Scientist: The target is a bacterial nucleotidyltransferase domain-containing protein: MLNGIVEILKKYLDPERIILFGSRTKENFYKNADFDIAVDNKKVDIRKKRKIMEAIEEVAGLYSCDLVFLGSVEKDFRNIILNTGKVIYERGRKG

The starting binder is this nanobody, with residues numbered sequentially along each chain: QVQLVESGGGVVQAGGSLRLSCAASGSIFSGHIHAWYRQAPGNVRRLVAAILRRGGRRNYEDSVRGRFTISRDNAENTVSLQMNSLKPEDTAIYYCNVMYISPDDNDGRNSWGQGTQVTVSS

Here is the predicted structure of the unmutated complex.
């Protein structure tokens, strides 16, 4: 599931990093975990964001996912996410 | 529409404690990050503490770590800042903040409360 979301984000956005900064599992739906995910990119227009979110919904099932563009948030917002989140993908790591 | 209401400020002796509370209404409680900032006279407003909406991860300015605790109550739709071992240098206007993504244009935005004064006397 997270791997599927990562592949979709790579396809549409080619991000430098993908960061997971929020997750929880609701007790009423044992597969219903909410995810907050960030990418380094600047925001995209609403139509492209909708396409990306529709593709994510297909692989996420009952889970909800929210997407934050770190290139389009102010410094404190970005730094808090980077300090508290987990990098789950990083492009082109040196060798 | 986002409304944030702070309470709990006041005057306290050094070494004392205060608990600030911030009530959020409308859709703002779905914001990604709740935070407290403070602004001392003649200084810029600076981040004091932040808490994520999911997972409860917290971030603190070094000068308050171990003395202040930010907490979130989803049932009451509130965020609190417990301030212990207060020092005169903690004197400032404290602001509640929510960091969110605008649904209209996908921009990152902040909502701010009006501020509550905390004064720590020697």
């Amino acid at each position: 599931m997270l791997n599927g979301i990562v592949e979709i984000l790579k396809k549409y956005l080619d991000p430098e990093r993908i960061i997971l900064f929020g997750s929880r599992t609701k007790e009423n739906f044992y597969k219903n975990a909410d995810f907050d995910i960030a990418v380094d990119n600047k925001k995209v227009d609403i139509r492209k964001k909708r396409k990306i979110m529709e593709a994510i919904e297909e692989v996420a099932g009952l889970y909800s996912c929210d997407l934050v563009f770190l290139g389009s948030v102010e410094k404190d917002f970005r730094n808090i996410i980077l300090n508290t989140g987990k990098v789950i993908y990083e492009r082109g790591r040196k060798g | 529409q986002v409304q944030l209401v702070e309470s709990g400020g006041g005057v306290v002796q050094a070494g004392g404690s205060l608990r600030l509370s911030c009530a959020a209404s409308g859709s703002i409680f779905s914001g990604h990050i709740h935070a407290w900032y403070r602004q001392a006279p003649g200084n810029v407003r600076r981040l004091v503490a932040a808490i994520l909406r999911r997972g409860g991860r917290r971030n603190y300015e070094d000068s308050v770590r171990g003395r202040f605790t930010i907490s979130r109550d989803n049932a009451e739709n509130t965020v609190s800042l417990q301030m212990n071992s207060l020092k005169p240098e903690d004197t400032a206007i404290y602001y509640c903040n929510v960091m969110y993504i605008s649904p209209d244009d996908n921009d990152g935005r902040n909502s701010w409360g009006q501020g509550t004064q905390v004064t720590v006397s020697s």

Colleague: Every structure and binding effect we discuss is a prediction, with no measurement behind it.

Scientist: In the first trial, is there any binding benefit from Tyr100Asp + Asp107Tyr in the binder?

Colleague: None. The pair is a predicted liability. Both sit in CDR3, the third binding loop. Asp107 forms a salt bridge with the target's Lys43, while the uncharged tyrosine finds no lasting partner. Position 100 only grazes target Phe77 either way. The lost charge pair is a likely cause, though other contacts also rearrange. The starting design remains the baseline.

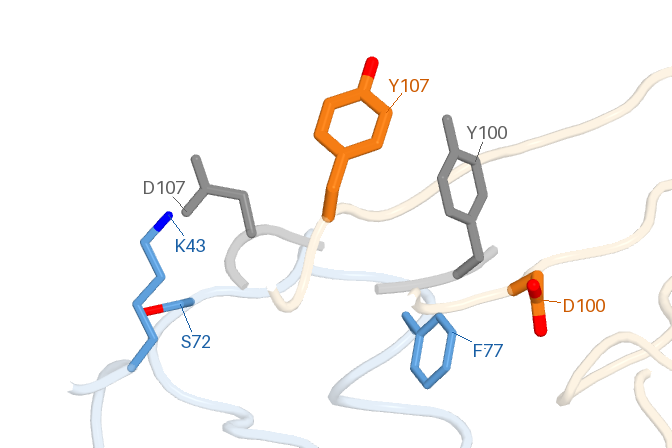
Asp107Tyr and Tyr100Asp near target Lys43, Ser72 and Phe77, with old side chains gray, new ones orange and target residues blue. These views use one predicted model apiece and draw its polar contacts as dashes; the text follows the consensus of the predictions, so the two can differ.

Scientist: What does Ala50Lys + Asn106Arg do to the binder's affinity for the target?

Colleague: It lowers predicted affinity sharply. Ala50, in CDR2, rests against target Ile80, and Asn106, in CDR3, touches target Lys43 and Lys49. The variant has no reliable bound structure, so I can only infer the trouble: a long, charged residue against a hydrophobic one, a positive charge beside lysines, or both.

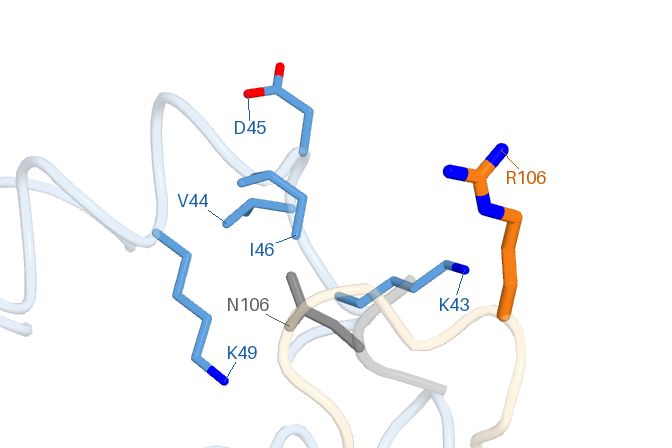
Asn106Arg, laid onto the earlier design's pose, near target Lys43, Ile46 and Lys49.

Scientist: Is binding gained or reduced with Ile33Leu + Asp107Asn?

Colleague: Reduced, in the prediction. Ile33, in CDR1, lies against Phe77 and Ile80 on a target helix, and the differently branched leucine keeps only Ile80. Asparagine at 107 has aspartate's shape without its charge, and the bridge to target Lys43 disappears. That again suggests the charge matters, but either mutation could contribute.

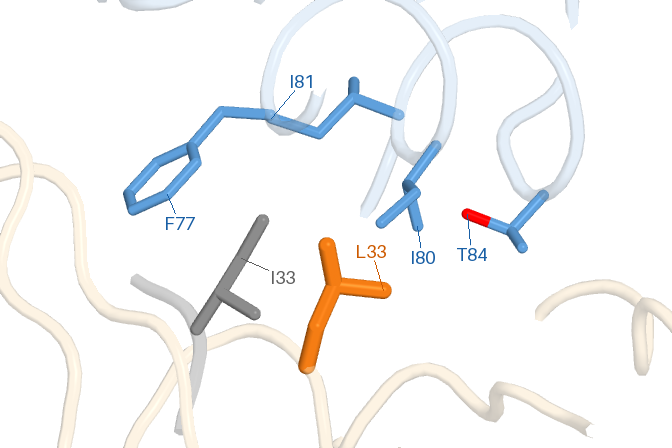
Ile33Leu beside target Phe77, Ile80, Ile81 and Thr84.

Scientist: Any binding benefit from Ala50Ser + Gly55Arg?

Colleague: None. This CDR2 pair is computed to weaken binding. Serine still meets target Ile80, and position 55 goes from brushing target Ser23 to brushing Asn28. A hydroxyl may suit the nonpolar Ile80 less well than alanine's methyl does, but the contacts offer no clear explanation.

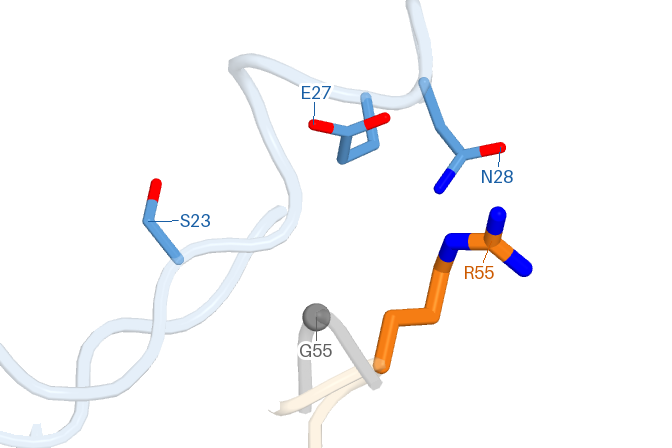
Gly55Arg near target Ser23, Glu27 and Asn28.

Scientist: What does Ala50Met + Gly108Asn do to affinity?

Colleague: It lowers modelled affinity greatly. In the baseline, Ala50 sits on target Ile80, and Gly108, in CDR3, makes a backbone-to-backbone hydrogen bond with target Ser72. The variant can't be placed with confidence. Methionine is hydrophobic but may be too large here, although I can't separate its effect from the asparagine's.

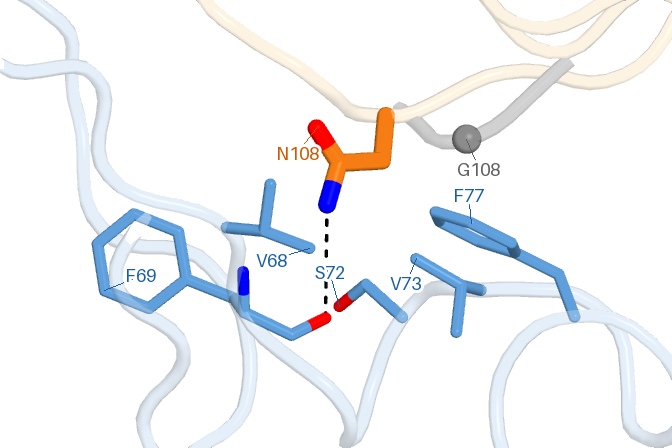
Gly108Asn near target Ser72, Val73 and Phe77.

Scientist: Is binding gained or reduced with Leu52Arg + Tyr100Trp?

Colleague: Predicted binding is much reduced. Leu52, in CDR2, nestles against target Phe21 and Thr84, whereas Tyr100 hardly reaches target Phe77. No dependable arrangement emerges for the variant. I suspect the arginine, which brings a charge to a spot where leucine made a nonpolar contact.

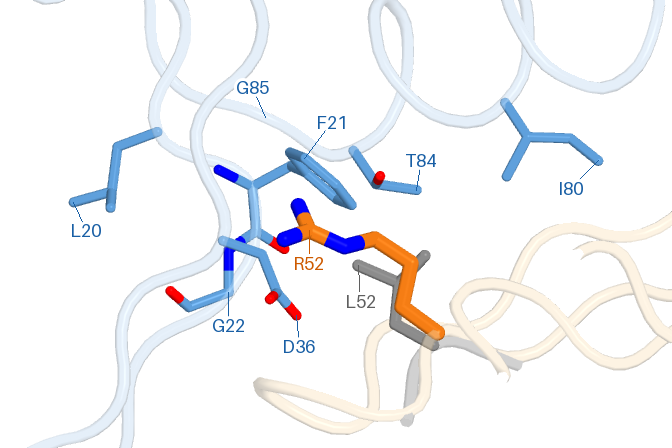
Leu52Arg, superimposed on the earlier design's pose, near target Phe21, Asp36 and Thr84.

Scientist: Does His32Lys + Tyr100Trp bring any benefit?

Colleague: No predicted benefit, and no harm, so the baseline stays. His32, in CDR1, touches target Phe21, Asp66, Val68 and Phe77. Lysine keeps Phe77 and forms salt bridges with target Asp36 and Asp66, but the binder's Arg53 loses those same bridges, so they seem merely to change hands. Trp100 stays peripheral, and its tolerance here points further toward Leu52Arg as the previous trial's problem.

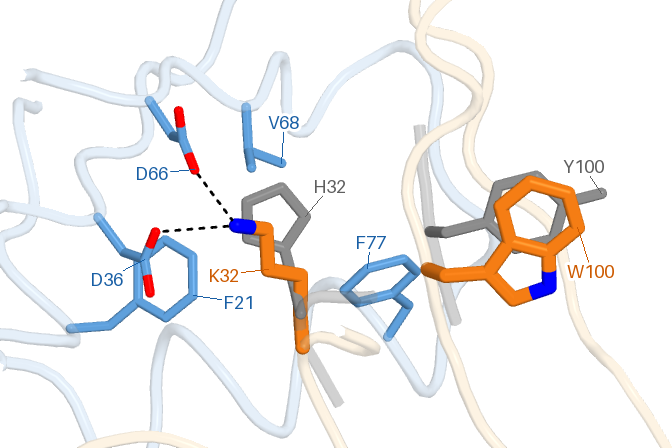
His32Lys and Tyr100Trp with target Phe21, Asp36, Asp66 and Phe77.

Scientist: What does Arg57Lys + Asp107Glu do to affinity?

Colleague: It raises predicted affinity, and both mutations enter the baseline. Each preserves its charge. Lys57, in CDR2, still leans on target Thr84, though without arginine's hydrogen bond to that residue's backbone. Glu107 keeps the salt bridge with target Lys43. Its extra reach might allow a more comfortable pairing, but the contacts don't show where the gain arises.

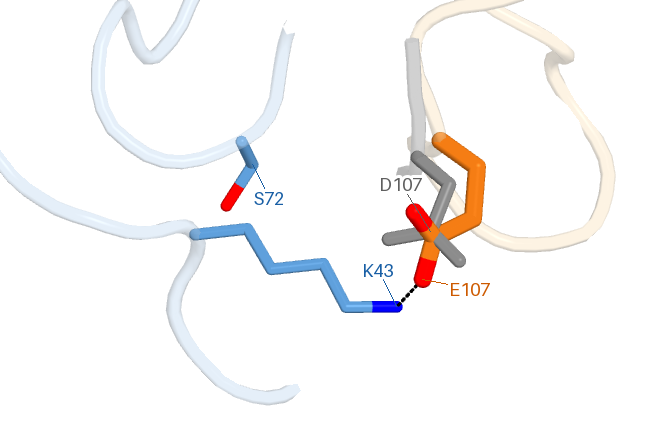
Asp107Glu beside target Lys43 and Ser72.

Scientist: Is binding gained or reduced with Asp105Met + Asn106Thr?

Colleague: Reduced, by a large predicted margin. The backbone hydrogen bond from CDR3 position 105 moves from target Lys43 to Lys49. Thr106 adds contact with target Ile46 but lacks asparagine's hydrogen bond to Lys49. Farther off, the binder's His32, Met99 and Ile101 all shed contacts. Removing an acid near the lysines may unsettle the loop, though neither mutation is tested alone.

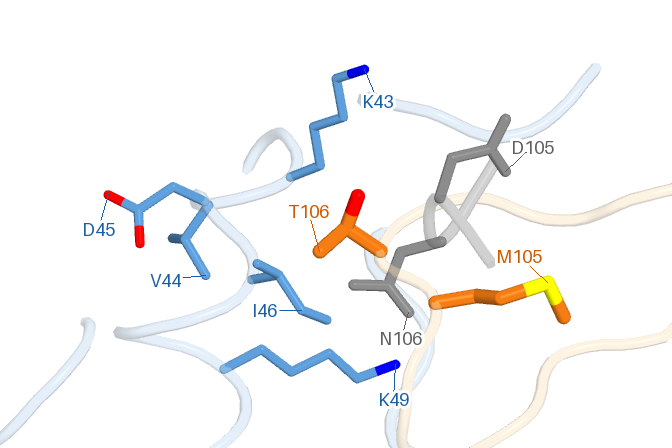
Asn106Thr and Asp105Met near target Lys43, Ile46 and Lys49.

Scientist: Any binding benefit from Tyr100Trp + Asn106Gly?

Colleague: Neither benefit nor harm is predicted, and the pair isn't kept. Tryptophan, like tyrosine, only skims target Phe77. Glycine gives up Asn106's packing against target Lys43 and Lys49, along with the hydrogen bond to Lys49. That side chain looks dispensable, so losing its hydrogen bond probably doesn't explain the previous trial.

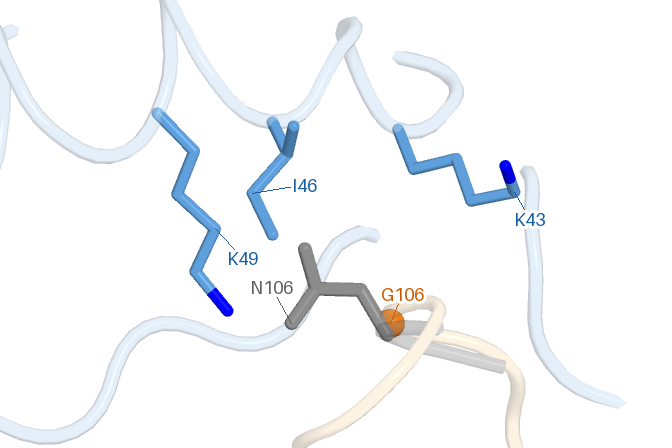
Asn106Gly with target Lys43, Ile46 and Lys49.

Scientist: What happens to affinity with Arg58Thr + Asn110Ser?

Colleague: Nothing meaningful. Computed affinity holds steady, and so does the baseline. Position 58, in CDR2, scarcely meets target Thr84 with either residue, and position 110, in CDR3, loses only a glancing touch on target Glu74. Both seem too peripheral for these changes to matter.

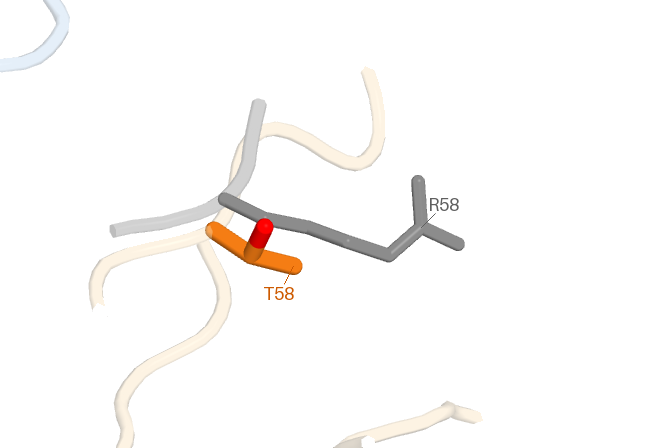
Arg58Thr, with no target residue close enough to be drawn.

Scientist: Is binding gained or reduced with Ser30Asn + Gly108Gln?

Colleague: Gained, according to the prediction, and this becomes the baseline. Position 30, in CDR1, has no stable target contact before or after. Where Gly108 offered a backbone hydrogen bond to target Ser72, glutamine bonds to both the backbone and side chain of target Glu74 and lies against Phe77. Its reach and amide group plausibly account for the gain, outweighing contacts lost by the binder's Met99 and Asp105, though Asn30 can't be ruled out.

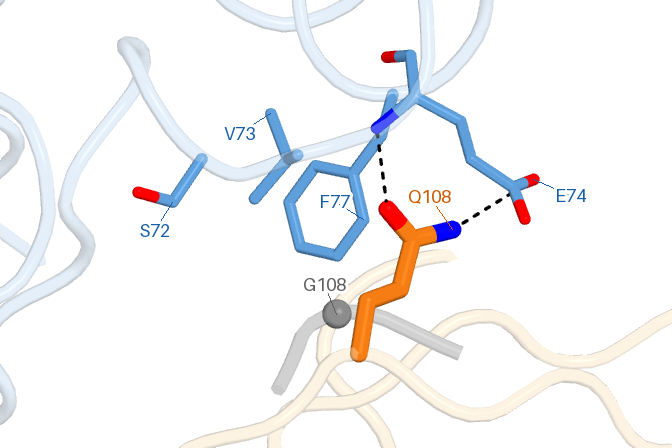
Gly108Gln beside target Ser72, Val73, Glu74 and Phe77.

Scientist: Is there any benefit from Ile33Leu + Ile101Thr?

Colleague: None. It's a large predicted liability. Leu33 retains target Phe77 and Ile80 this time. In CDR3, Ile101 presses on target Val68 and Phe77, while the smaller, more polar threonine only brushes Val68 and Lys49. The whole binder shifts, with its His32 losing a hydrogen bond to target Asp66 and its Arg53 a bridge to target Asp36. That wider disturbance may be the cost, and either mutation could trigger it.

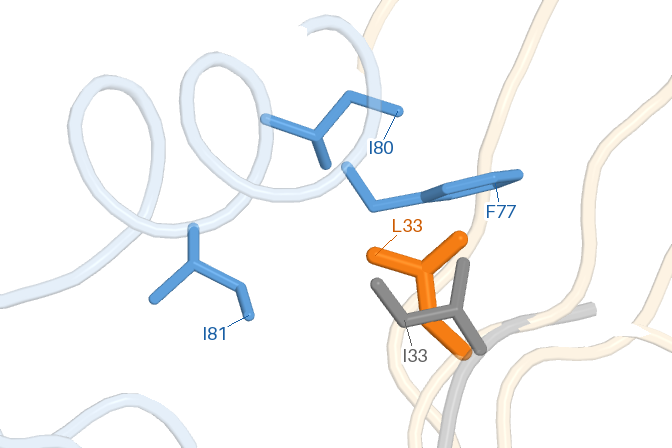
Ile33Leu with target Phe77, Ile80 and Ile81.

Scientist: What does Lys57Arg + Gln108Gly do to affinity?

Colleague: It lowers expected affinity. Both mutations restore starting residues. Arg57 recovers its hydrogen bond to the backbone of target Thr84, but Gly108 forfeits the bonds to target Glu74 and the close fit against Phe77. Since the binder's Asn30 is still present, this strengthens the case for glutamine at 108, without fully isolating it.

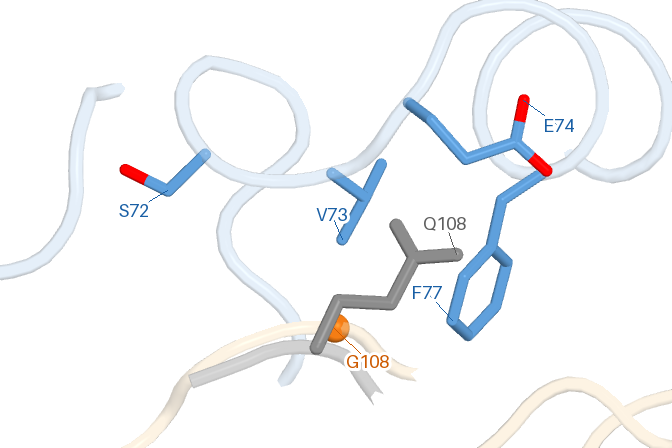
Gln108Gly near target Ser72, Val73, Glu74 and Phe77.

Scientist: Is binding gained or reduced with His32Tyr + Arg54His?

Colleague: Neither. Modelled binding is about the same, and the baseline stands. Tyr32 keeps histidine's packing partners and adds target Asp36, but touches Asp66 without hydrogen bonding to it. In CDR2, His54 exchanges arginine's salt bridges to target Asp34 and Asp36 for contact along Gly22, Ser23 and Arg24. Either the new packing compensates, or those bridges contribute little.

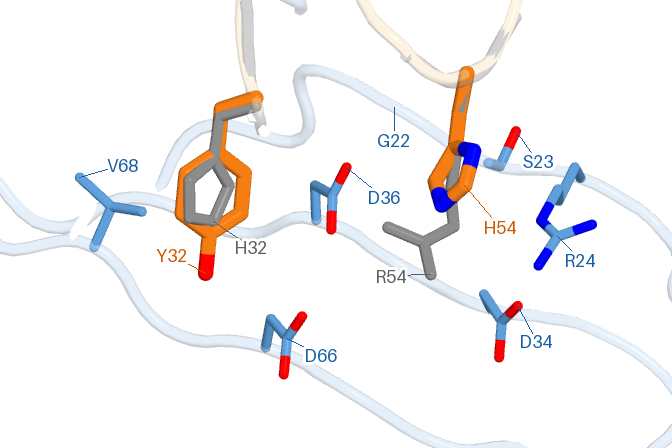
Arg54His and His32Tyr with target Gly22, Arg24, Asp34, Asp36 and Asp66.

Scientist: Any binding benefit from Gly55Trp + Gln108Ile?

Colleague: None. Predicted binding falls steeply. Gly55 had no steady partner, and tryptophan reaches target Leu20, Phe21 and Lys86. Ile108 settles against target Val68, Val73 and Phe77, but its side chain can't hydrogen bond to Glu74. The binder moves, breaking the links from its His32 to target Asp66 and its Arg53 to target Asp36. Added hydrophobic contact apparently doesn't repay the lost polar pairings.

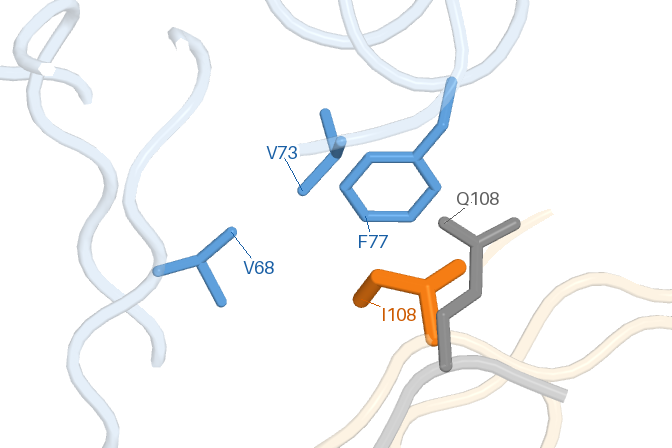
Gln108Ile, with the old binder laid onto the new pose, near target Val68, Val73 and Phe77.

Scientist: What does Arg54Gly + Pro103Lys do to affinity?

Colleague: Nothing meaningful in the prediction, so neither is carried forward. Glycine at 54 loses all steady contact, including the bridges to target Asp34 and Asp36. Position 103, in CDR3, only grazes target Ile46 as proline or lysine. With no evident compensation, Arg54's bridges appear to be worth little overall, perhaps because charged groups must give up water to pair.

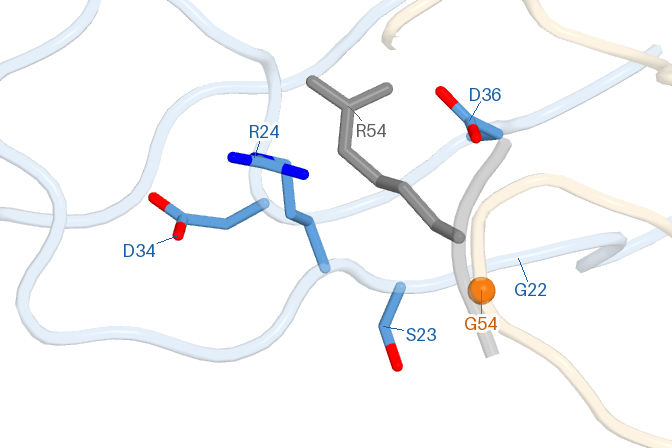
Arg54Gly beside target Gly22, Arg24, Asp34 and Asp36.

Scientist: Is binding gained or reduced with Lys57Ala + Asn106Gly?

Colleague: Neither. It's predicted to be essentially unchanged, and the baseline stays. Alanine still touches target Thr84, suggesting that position 57 needs no long, charged side chain. Gly106 drops the hydrogen bonds to target Lys49 and the Val44 backbone, while the binder's Asp105 regains a backbone bond to target Lys43. Once more, the asparagine seems optional.

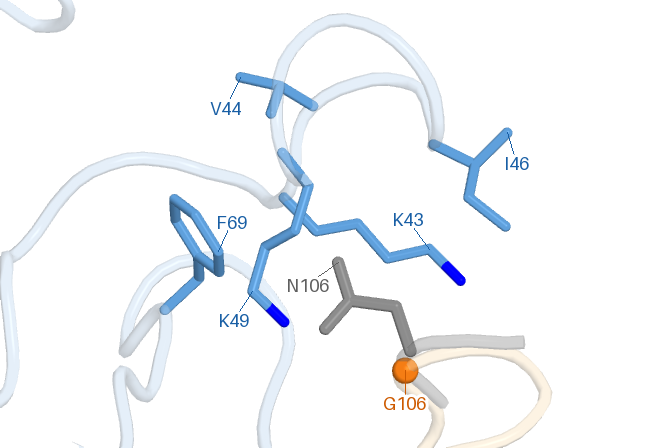
Asn106Gly near target Lys43, Val44, Lys49 and Phe69.

Scientist: Any binding benefit from Ile101Ser + Pro103Gln?

Colleague: Yes, a predicted benefit, and both join the baseline. Ser101 keeps contact with target Val68 but lets go of Phe77. Where proline barely reached target Ile46, Gln103 rests on target Asp66, hydrogen bonds to the backbone of Leu67, and uses its own backbone to bond with Lys49. Replacing the rigid proline may let the loop settle against this target strand, and the small serine may make room. Their contributions can't be separated.

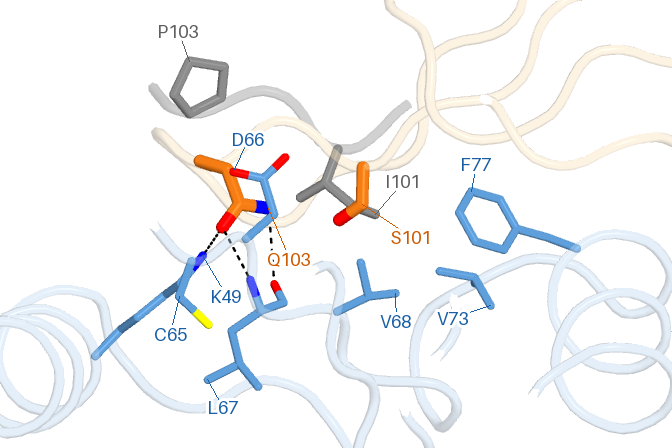
Pro103Gln and Ile101Ser with target Lys49, Asp66, Leu67, Val68 and Phe77.

Scientist: Which design is best overall?

Colleague: The one carrying Ser30Asn + Arg57Lys + Ile101Ser + Pro103Gln + Asp107Glu + Gly108Gln. It is predicted to bind far better than the starting nanobody, and its interface is modelled with confidence.

Its sequence is: QVQLVESGGGVVQAGGSLRLSCAASGSIFNGHIHAWYRQAPGNVRRLVAAILRRGGKRNYEDSVRGRFTISRDNAENTVSLQMNSLKPEDTAIYYCNVMYSSQDDNEQRNSWGQGTQVTVSS

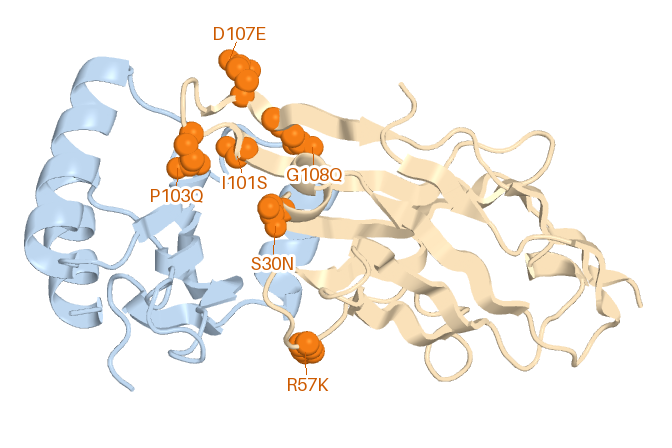
The whole final complex, with the target pale blue, the binder pale orange and side chains that differ from the start as orange spheres.

Scientist: So what does this target want from a binder?

Colleague: The predictions favor a closely fitted hydrophobic center. The binder's Ile33, Leu47, Ala50 and Met99 cover the target helix bearing Phe77, Ile80 and Ile81, while binder Leu52 covers target Phe21. Every trial that changes 33, 50 or 52 fares worse, though always alongside another mutation. Isoleucine, alanine and leucine, respectively, are the safest choices there.

Around that center, they favor well-placed polar groups. An acid at binder position 107 pairs with target Lys43, glutamine at 108 reaches target Glu74 and Phe77, and glutamine at 103, accompanied by serine at 101, engages the target strand at Asp66 and Leu67. The target's Asp36 and Asp66 appear to want a positive partner, which the binder's Arg53 supplies. Framework Tyr37 of the binder adds a hydrogen bond to target Asp76, though neither 37 nor 53 is tested directly.

Scientist: And where is there freedom, and what should a design avoid?

Colleague: Binder positions 32, 54, 57, 58, 100, 106 and 110 each accept certain substitutions with little predicted effect, so a visible contact isn't necessarily an important one. The predictions argue against bulk or polarity at 50, a positive charge at 52, and removing the acid at 107 or possibly 105. They also disfavor added hydrophobic bulk that shifts the binder and sacrifices its polar contacts with the target's Asp36, Asp66 and Glu74.